# Mutating a minibinder against an Aliarcobacter histidine kinase

The target is a histidine kinase from Aliarcobacter, possibly a single domain of the protein.

Target sequence: MNKKVSTILGSFHENQYSQVILNLLTNAKDVLVLRNIDNPSIKIVLDTKKDRSIVYISDNGGGIEEDKKDLIFEPYFTTKQKGSGIGLYMSKMIIEKHFKGKIEVENTKVGATFIVYS

The site combines a largely hydrophobic helical face, including Leu9, Phe12, Tyr17, Leu22 and Leu25, with an exposed strand edge around Ile42 to Thr48. The starting 76-residue minibinder pairs its own strand with that edge and lays its first and third helices against the target.

Starting binder: PSKLVKKLIEVAEELAEEHGDDEPVKEVIEEVIEELEKAAKSDDDDKRFEIDVEVRNEKTLDILMLIIFAIIVLLN

In silico complex, binder last:
């Protein structure tokens, strides 16, 4: 990463909302890599209205197993062998407690979409 | 907000030049610039930003960080 770009992005990194978005994007990327997906992609949509915003983060990584959908937002949950599951739990706490919003996940035919209401 | 959007576009243009020898990465960065310009021209309260990123290599991280920055700027 260019040093100038990294410095500018670093000044915004302390925003709790950006931590949530980074966590969701990183989770999507990690799933795509872990599962070795053909033509792996992430689609990001920001849609704002007067007093509301919605962010959609969609991947083509095969979705979330149905028996785990209720679990992915619980503390210390992980289906990967690398770190902790704190990222999704913390993301949920930040959105719900700090921003008074909601975070959801839906399976599509090709992957998962995380939806952040704030 | 227009001032922050213009600054972000300048940063994105520098990033596109830096990746000028990687056409797929450059193209996605240029799409981010176009979406930023489009969102900046919309009405004050209603903005839409949409980007689709192929996850190719480590340079994808630079693109994702740029998109996070774009989201933060447009939310302000």
């Amino acid at each position: 990463m260019n040093k100038k770009v990294s410095t500018i992005l670093g000044s915004f990194h302390e925003n709790q909302y950006s931590q949530v978005i980074l966590n969701l994007l990183t989770n999507a990327k990690d799933v795509l890599v872990l599962r070795n997906i053909d033509n792996p992609s992430i689609k990001i949509v920001l849609d704002t209205k007067k007093d509301r915003s919605i962010v959609y983060i969609s991947d083509n990584g095969g979705g979330i197993e149905e028996d785990k959908k209720d679990l992915i937002f619980e503390p210390y949950f992980t289906t990967k062998q690398k770190g902790s599951g704190i990222g999704l739990y913390m993301s949920k706490m930040i959105i719900e407690k700090h921003f008074k919003g909601k975070i959801e996940v839906e399976n599509t035919k090709v992957g998962a979409t995380f939806i952040v209401y704030s | 907000p227009s001032k922050l959007v213009k600054k972000l576009i300048e940063v994105a243009e520098e990033l596109a030049e830096e990746h000028g020898d990687d056409e797929p990465v450059k193209e996605v960065i240029e799409e981010v610039i176009e979406e930023l310009e489009k969102a900046a021209k919309s009405d004050d309260d209603d903005k839409r930003f949409e980007i689709d990123v192929e996850v190719r290599n480590e340079k994808t991280l630079d693109i994702l960080m740029l998109i996070i920055f774009a989201i933060i700027v447009l939310l302000n």

All structures and outcomes here are computed, and none has been checked by experiment. Each trial mutates the incumbent, the best binder so far, and is compared with it.

## Trial 1: D62S

D62S ranks worse. Asp62, in the binder's third helix, only grazes target Met1, while Ser62 has no lasting contact and the binder docks differently. So faint a contact does not readily explain the result.

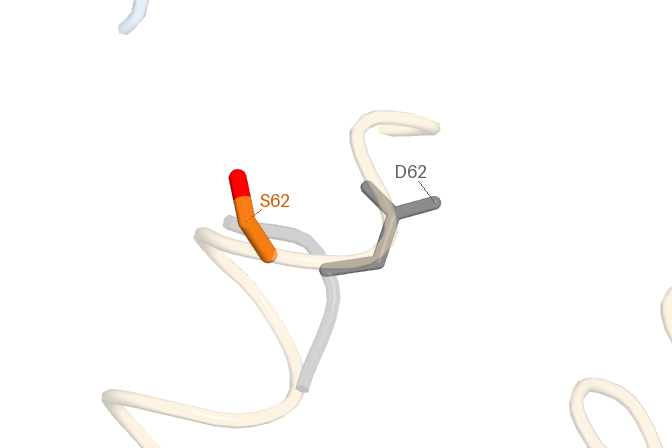
D62S, with the old binder overlaid on the new pose and the old side chain gray, the new one orange; target residues, blue in close-ups, are too distant to appear. Only one of the repeated predictions is pictured each time, with dashes for its possible hydrogen bonds; the text counts only contacts that most of the models share.

## Trial 2: F69L

With F69L, computed binding goes up, and this design becomes the incumbent. Phe69, in the third helix, lies against target Ile8, Leu9 and Phe12, whereas Leu69 rests on Leu9 alone. A smaller, flexible hydrophobic side chain may fit this patch more easily than a rigid ring.

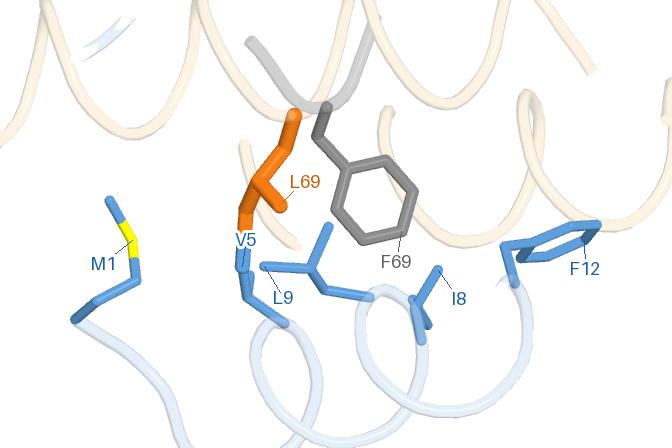
F69L beside target Met1, Val5, Ile8, Leu9 and Phe12.

## Trial 3: F49Y + M65V + N76Y

F49Y + M65V + N76Y comes out far behind in the prediction. On the binder strand, Tyr49 keeps the backbone hydrogen bond to target Leu46 and adds packing there. Val65, in the third helix, trades target Met1 and Leu22 for Val5 and Leu9, and the previously free terminal position now reaches target Tyr17.

Despite these and other new contacts, binder Arg48 loses its salt bridge to target Asp47, and binder Val55 and Ile68 lose some packing. Those losses may matter, but no single mutation can be blamed.

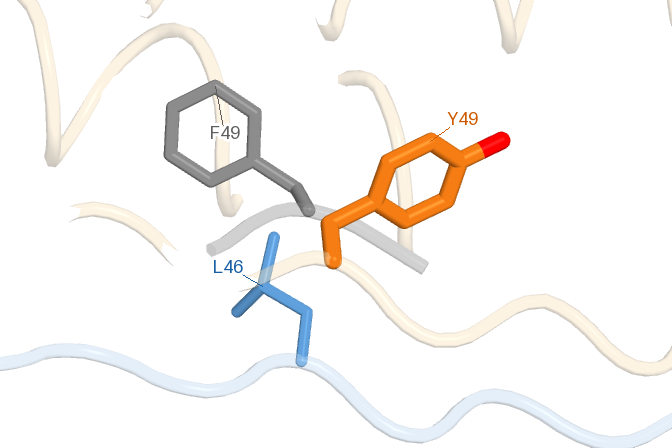
F49Y beside target Leu46.

## Trial 4: R48D

R48D is much less likely to bind, by the model. Arg48, on the binder strand, forms a salt bridge with target Asp47. Asp48 hydrogen-bonds to the backbone of target Thr48 but brings a negative charge close to Asp47, and the pose shifts. Replacing attraction with repulsion is the probable cause.

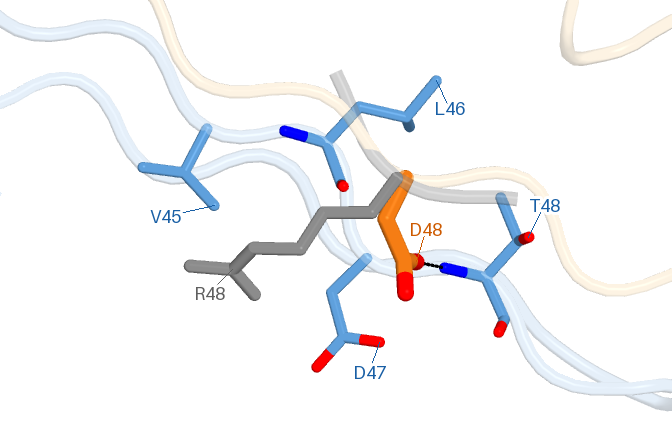
R48D beside target Val45, Leu46, Asp47 and Thr48.

## Trial 5: K47Q + I72T + L74I

K47Q + I72T + L74I is expected to hurt. Gln47 preserves the strand's hydrogen bonds to target Thr48, and Ile74 still meets target Leu46. In the third helix, position 72 switches from target Ser18 to Phe12, which binder Val73 also reaches. Polar threonine may suit that hydrophobic neighbor poorly, though its effect is not isolated.

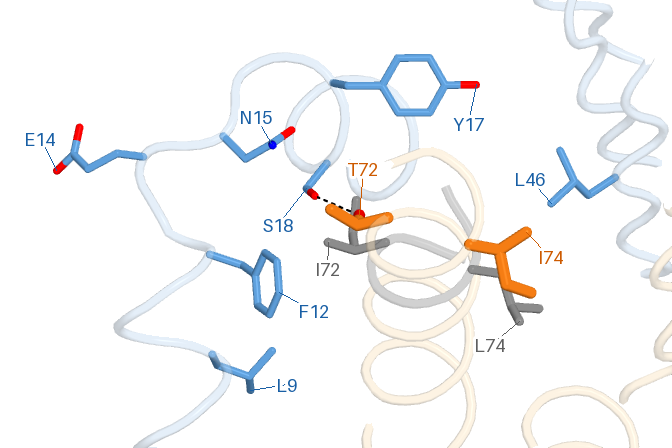
I72T and L74I beside target Leu9, Phe12, Tyr17, Ser18 and Leu46.

## Trial 6: D52P

Computed binding drops sharply with D52P. Asp52, within the binder strand, rests against target Lys43; Pro52 only brushes Ile42 and Lys43. Proline lacks an amide hydrogen and restricts the backbone, so it probably strains the paired strand, besides removing a negative charge near the lysine.

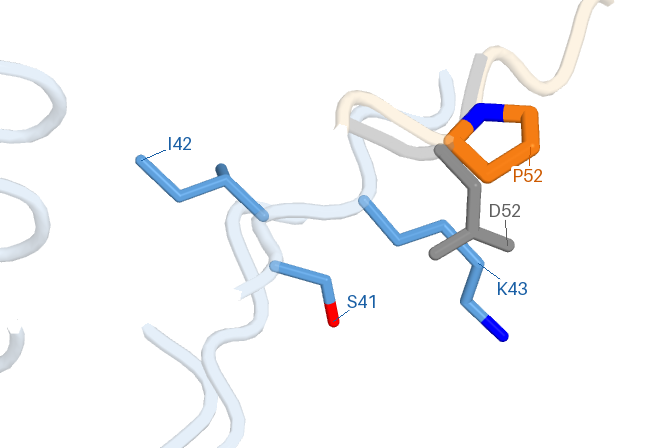
D52P beside target Ser41, Ile42 and Lys43.

## Trial 7: K47Q + R48G + F49W

K47Q + R48G + F49W ranks far worse. The binder adopts another pose, and these strand positions lose their bonds to target Thr48, Asp47 and Leu46. Gln47 has no stable partner, Gly48 skims target Pro40, and Trp49 lands on target Lys29 and Pro40. Gln47 kept its hydrogen bonds in trial 5, which suggests that flexible glycine or bulky tryptophan disrupts the pairing.

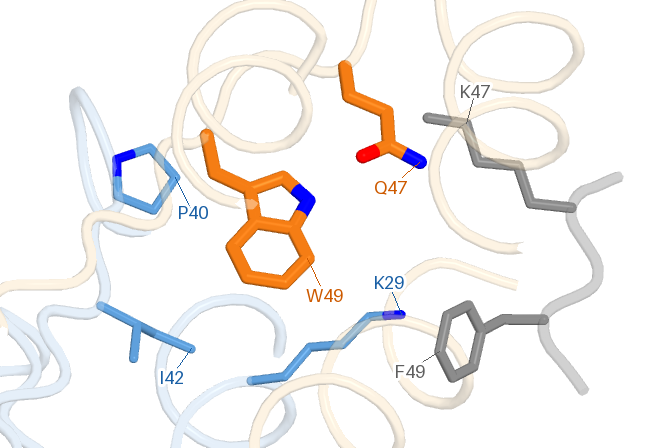
F49W and K47Q near target Lys29, Pro40 and Ile42, with the old binder overlaid on the new pose.

## Trial 8: D45K + F49M + I68T

D45K + F49M + I68T comes out ahead in the prediction and becomes the incumbent, retaining Leu69. In the loop before the binder strand, Lys45 gives up a backbone hydrogen bond to target Lys50 and merely grazes Thr48. Met49 keeps the backbone bond to target Leu46.

In the third helix, Ile68 contacts target Ser18, Leu22 and Leu25, whereas Thr68 contacts Ser18 and Ile21. Binder Leu64 also reaches target Lys29. A smaller, partly polar residue may sit well beside the serine, but the gain belongs to the mutations as a set.

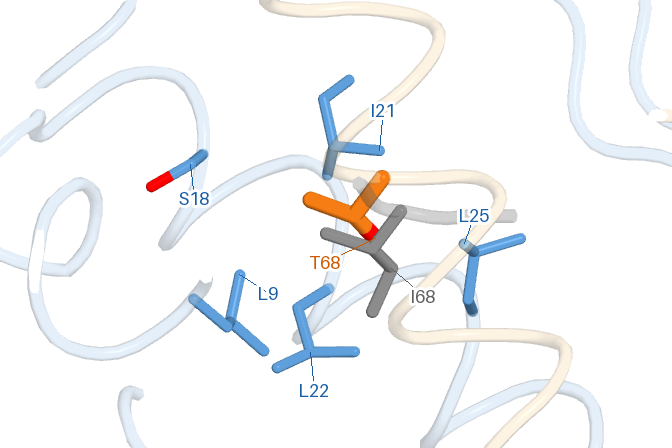
I68T beside target Leu9, Ser18, Ile21, Leu22 and Leu25.

## Trial 9: I67V

I67V ranks about the same, so the incumbent stays. Both side chains pack from the third helix onto target Ile44, suggesting that isoleucine's extra carbon is dispensable.

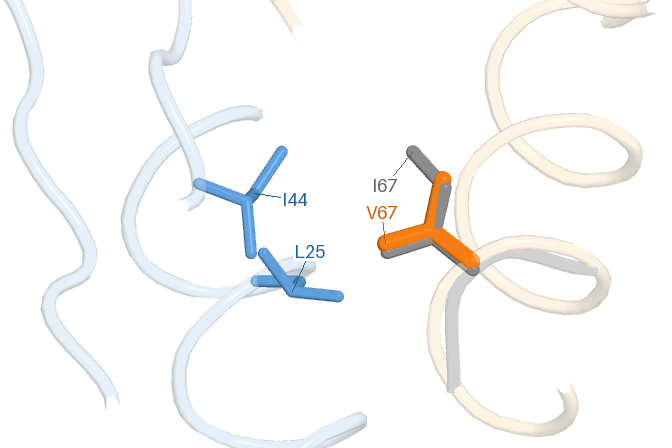
I67V beside target Leu25 and Ile44.

## Trial 10: I72V

I72V leaves computed binding essentially unchanged and is not kept. Ile72 spans target Phe12, Tyr17 and Ser18, while Val72 retains only Ser18. Binder Ile71 gains target Leu46, and binder Glu14 and Met65 lose packing on target Lys4 and Met1, respectively. The interface appears to absorb this shortening.

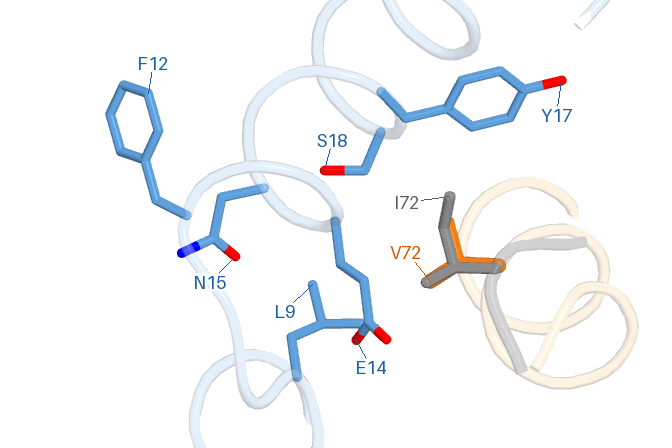
I72V beside target Leu9, Phe12, Tyr17 and Ser18.

## Trial 11: K47L + R48D + M65Q

K47L + R48D + M65Q is expected to hurt badly. In a different pose, Leu47 loses the hydrogen bonds to target Thr48, and Asp48, with no salt bridge, only skims target Pro40. Met65 packs against target Met1, Leu9 and Leu22, but polar Gln65 just brushes Ile8. R48D was very costly alone and could account for much of this result.

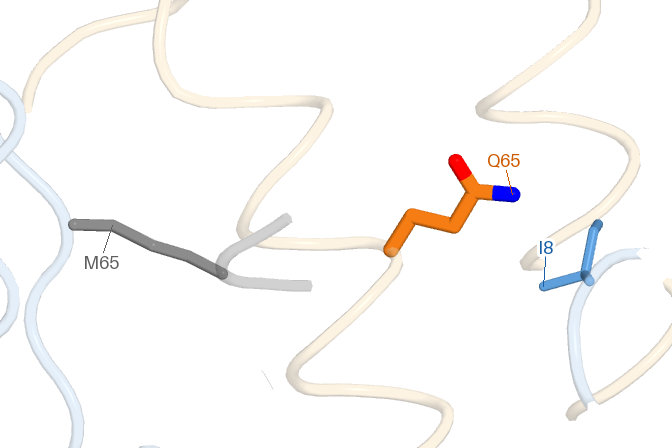
M65Q near target Ile8, with the old binder overlaid on the new pose.

## Trial 12: K6R + A12G + D46H

K6R + A12G + D46H comes out level in the prediction and is not carried forward. Positions 6 and 12, in the binder's first helix, have no lasting target contact before or after. In the loop, Asp46 hydrogen-bonds to the backbone of target Lys50; His46 instead bonds to the Thr48 backbone and leans on Lys49, plausibly an even exchange.

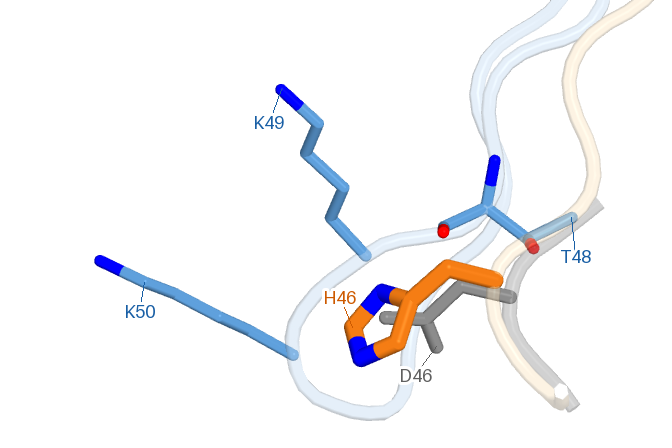
D46H beside target Thr48, Lys49 and Lys50.

## Trial 13: E54K + T60A + I72V

With E54K + T60A + I72V, computed binding goes down. Strand position 54 stays at the fringe of target Pro40 and Ser41. In the third helix, Ala60 loses a faint contact with target Lys29, and Val72 meets target Tyr17 and Ile21 rather than Phe12, Tyr17 and Ser18.

The pose shifts, adding some contacts but costing others, including a hydrogen bond from binder Lys47 to target Thr48. Since I72V alone was neutral, the other mutations or the combination are probably responsible.

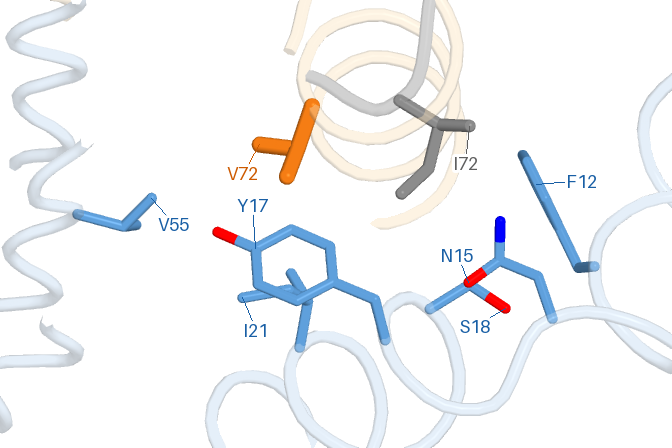
I72V beside target Phe12, Tyr17, Ser18 and Ile21.

## Trial 14: L64P

L64P is less likely to bind, by the model. Leu64 covers target Leu25 and Lys29, whereas Pro64 meets target Asn15 in a different pose. Proline removes the long hydrophobic side chain and probably distorts the third helix.

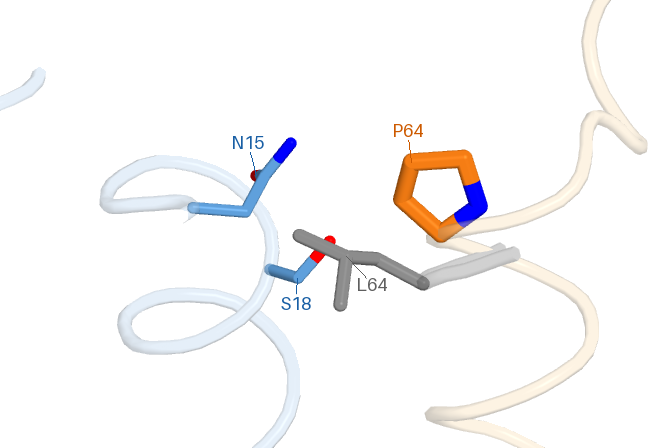
L64P near target Asn15 and Ser18, with the old binder overlaid on the new pose.

## Trial 15: E50D

E50D is expected to make little difference, and the incumbent stands. On the binder strand, Asp50 no longer packs against target Lys43 but keeps the salt bridge to it and the contact with target Val45. Binder Asp52 also forms a salt bridge with Lys43. Charge seems to matter more than length here.

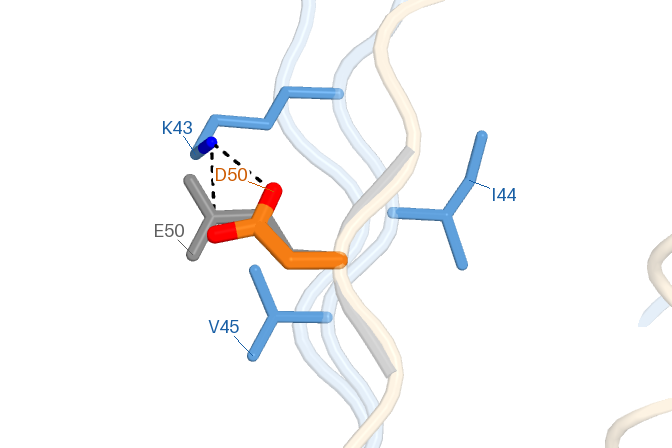
E50D beside target Lys43, Ile44 and Val45.

## Trial 16: E14D + V55Q + L75V

E14D + V55Q + L75V ranks worse. In the first helix, Asp14 loses the salt bridge to target Lys4 and meets Val5 instead. Val55, just past the binder strand, packs on target Leu32, Pro40 and Ile42 and shares a backbone hydrogen bond with Pro40; polar Gln55 only grazes Pro40. Near the binder's end, Val75 keeps target Leu46 but loses Tyr17. Any of these losses could contribute.

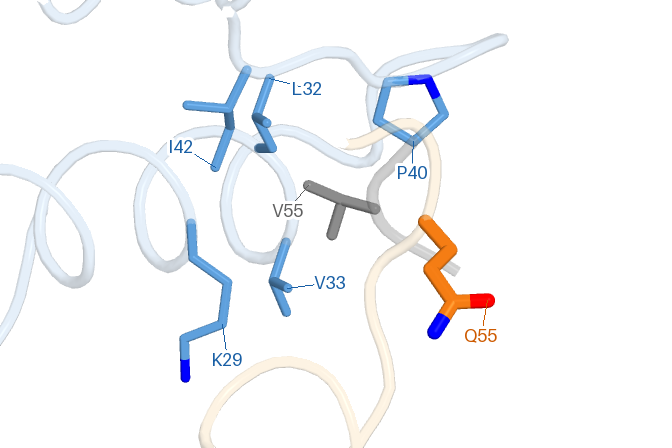
V55Q beside target Lys29, Leu32, Val33, Pro40 and Ile42.

## Final design

The overall best is the trial 8 design, D45K + F49M + I68T + F69L. It ranks better than the start, and its predicted interface is confident.

Final binder: PSKLVKKLIEVAEELAEEHGDDEPVKEVIEEVIEELEKAAKSDDKDKRMEIDVEVRNEKTLDILMLITLAIIVLLN

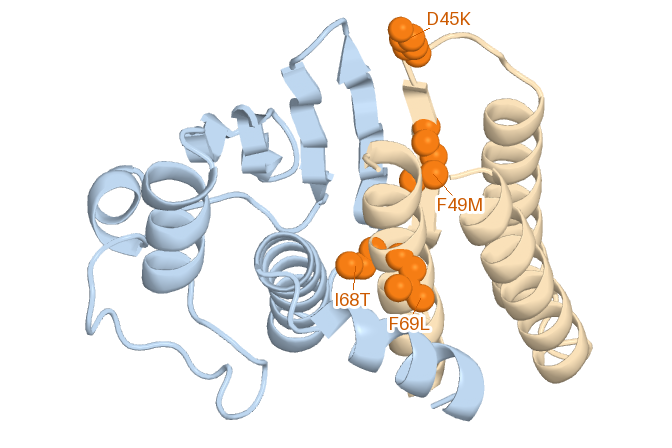
The final complex, with the target pale blue, the binder pale orange and side chains that differ from the start as orange spheres.

## What the target wants from a binder

The predictions favor an intact strand, with the backbone of binder residues 47, 49, 51, 53 and 55 pairing with target Thr48, Leu46, Ile44, Ile42 and Pro40. They favor complementary charges along it: binder Arg48 opposite target Asp47, and either acid at binder position 50 opposite target Lys43.

They also favor aliphatic packing from binder Val55 and from Leu64, Met65, Leu69, Ile71, Leu74 and Leu75 in the third helix. Leucine outranks phenylalanine at 69, and valine is tolerated singly at 67 or 72. Lys45, Met49 and Thr68 are supported only together. The binder's first helix adds Val11 and Leu15 against target Val5, and Glu14 against target Lys4.

The predictions argue against aspartate at binder position 48, proline at 52 or 64, and serine at 62. With less certainty, because they were tested only in combinations, they also disfavor glycine at 48, tyrosine or tryptophan at 49, and polar residues at 55, 65 or 72.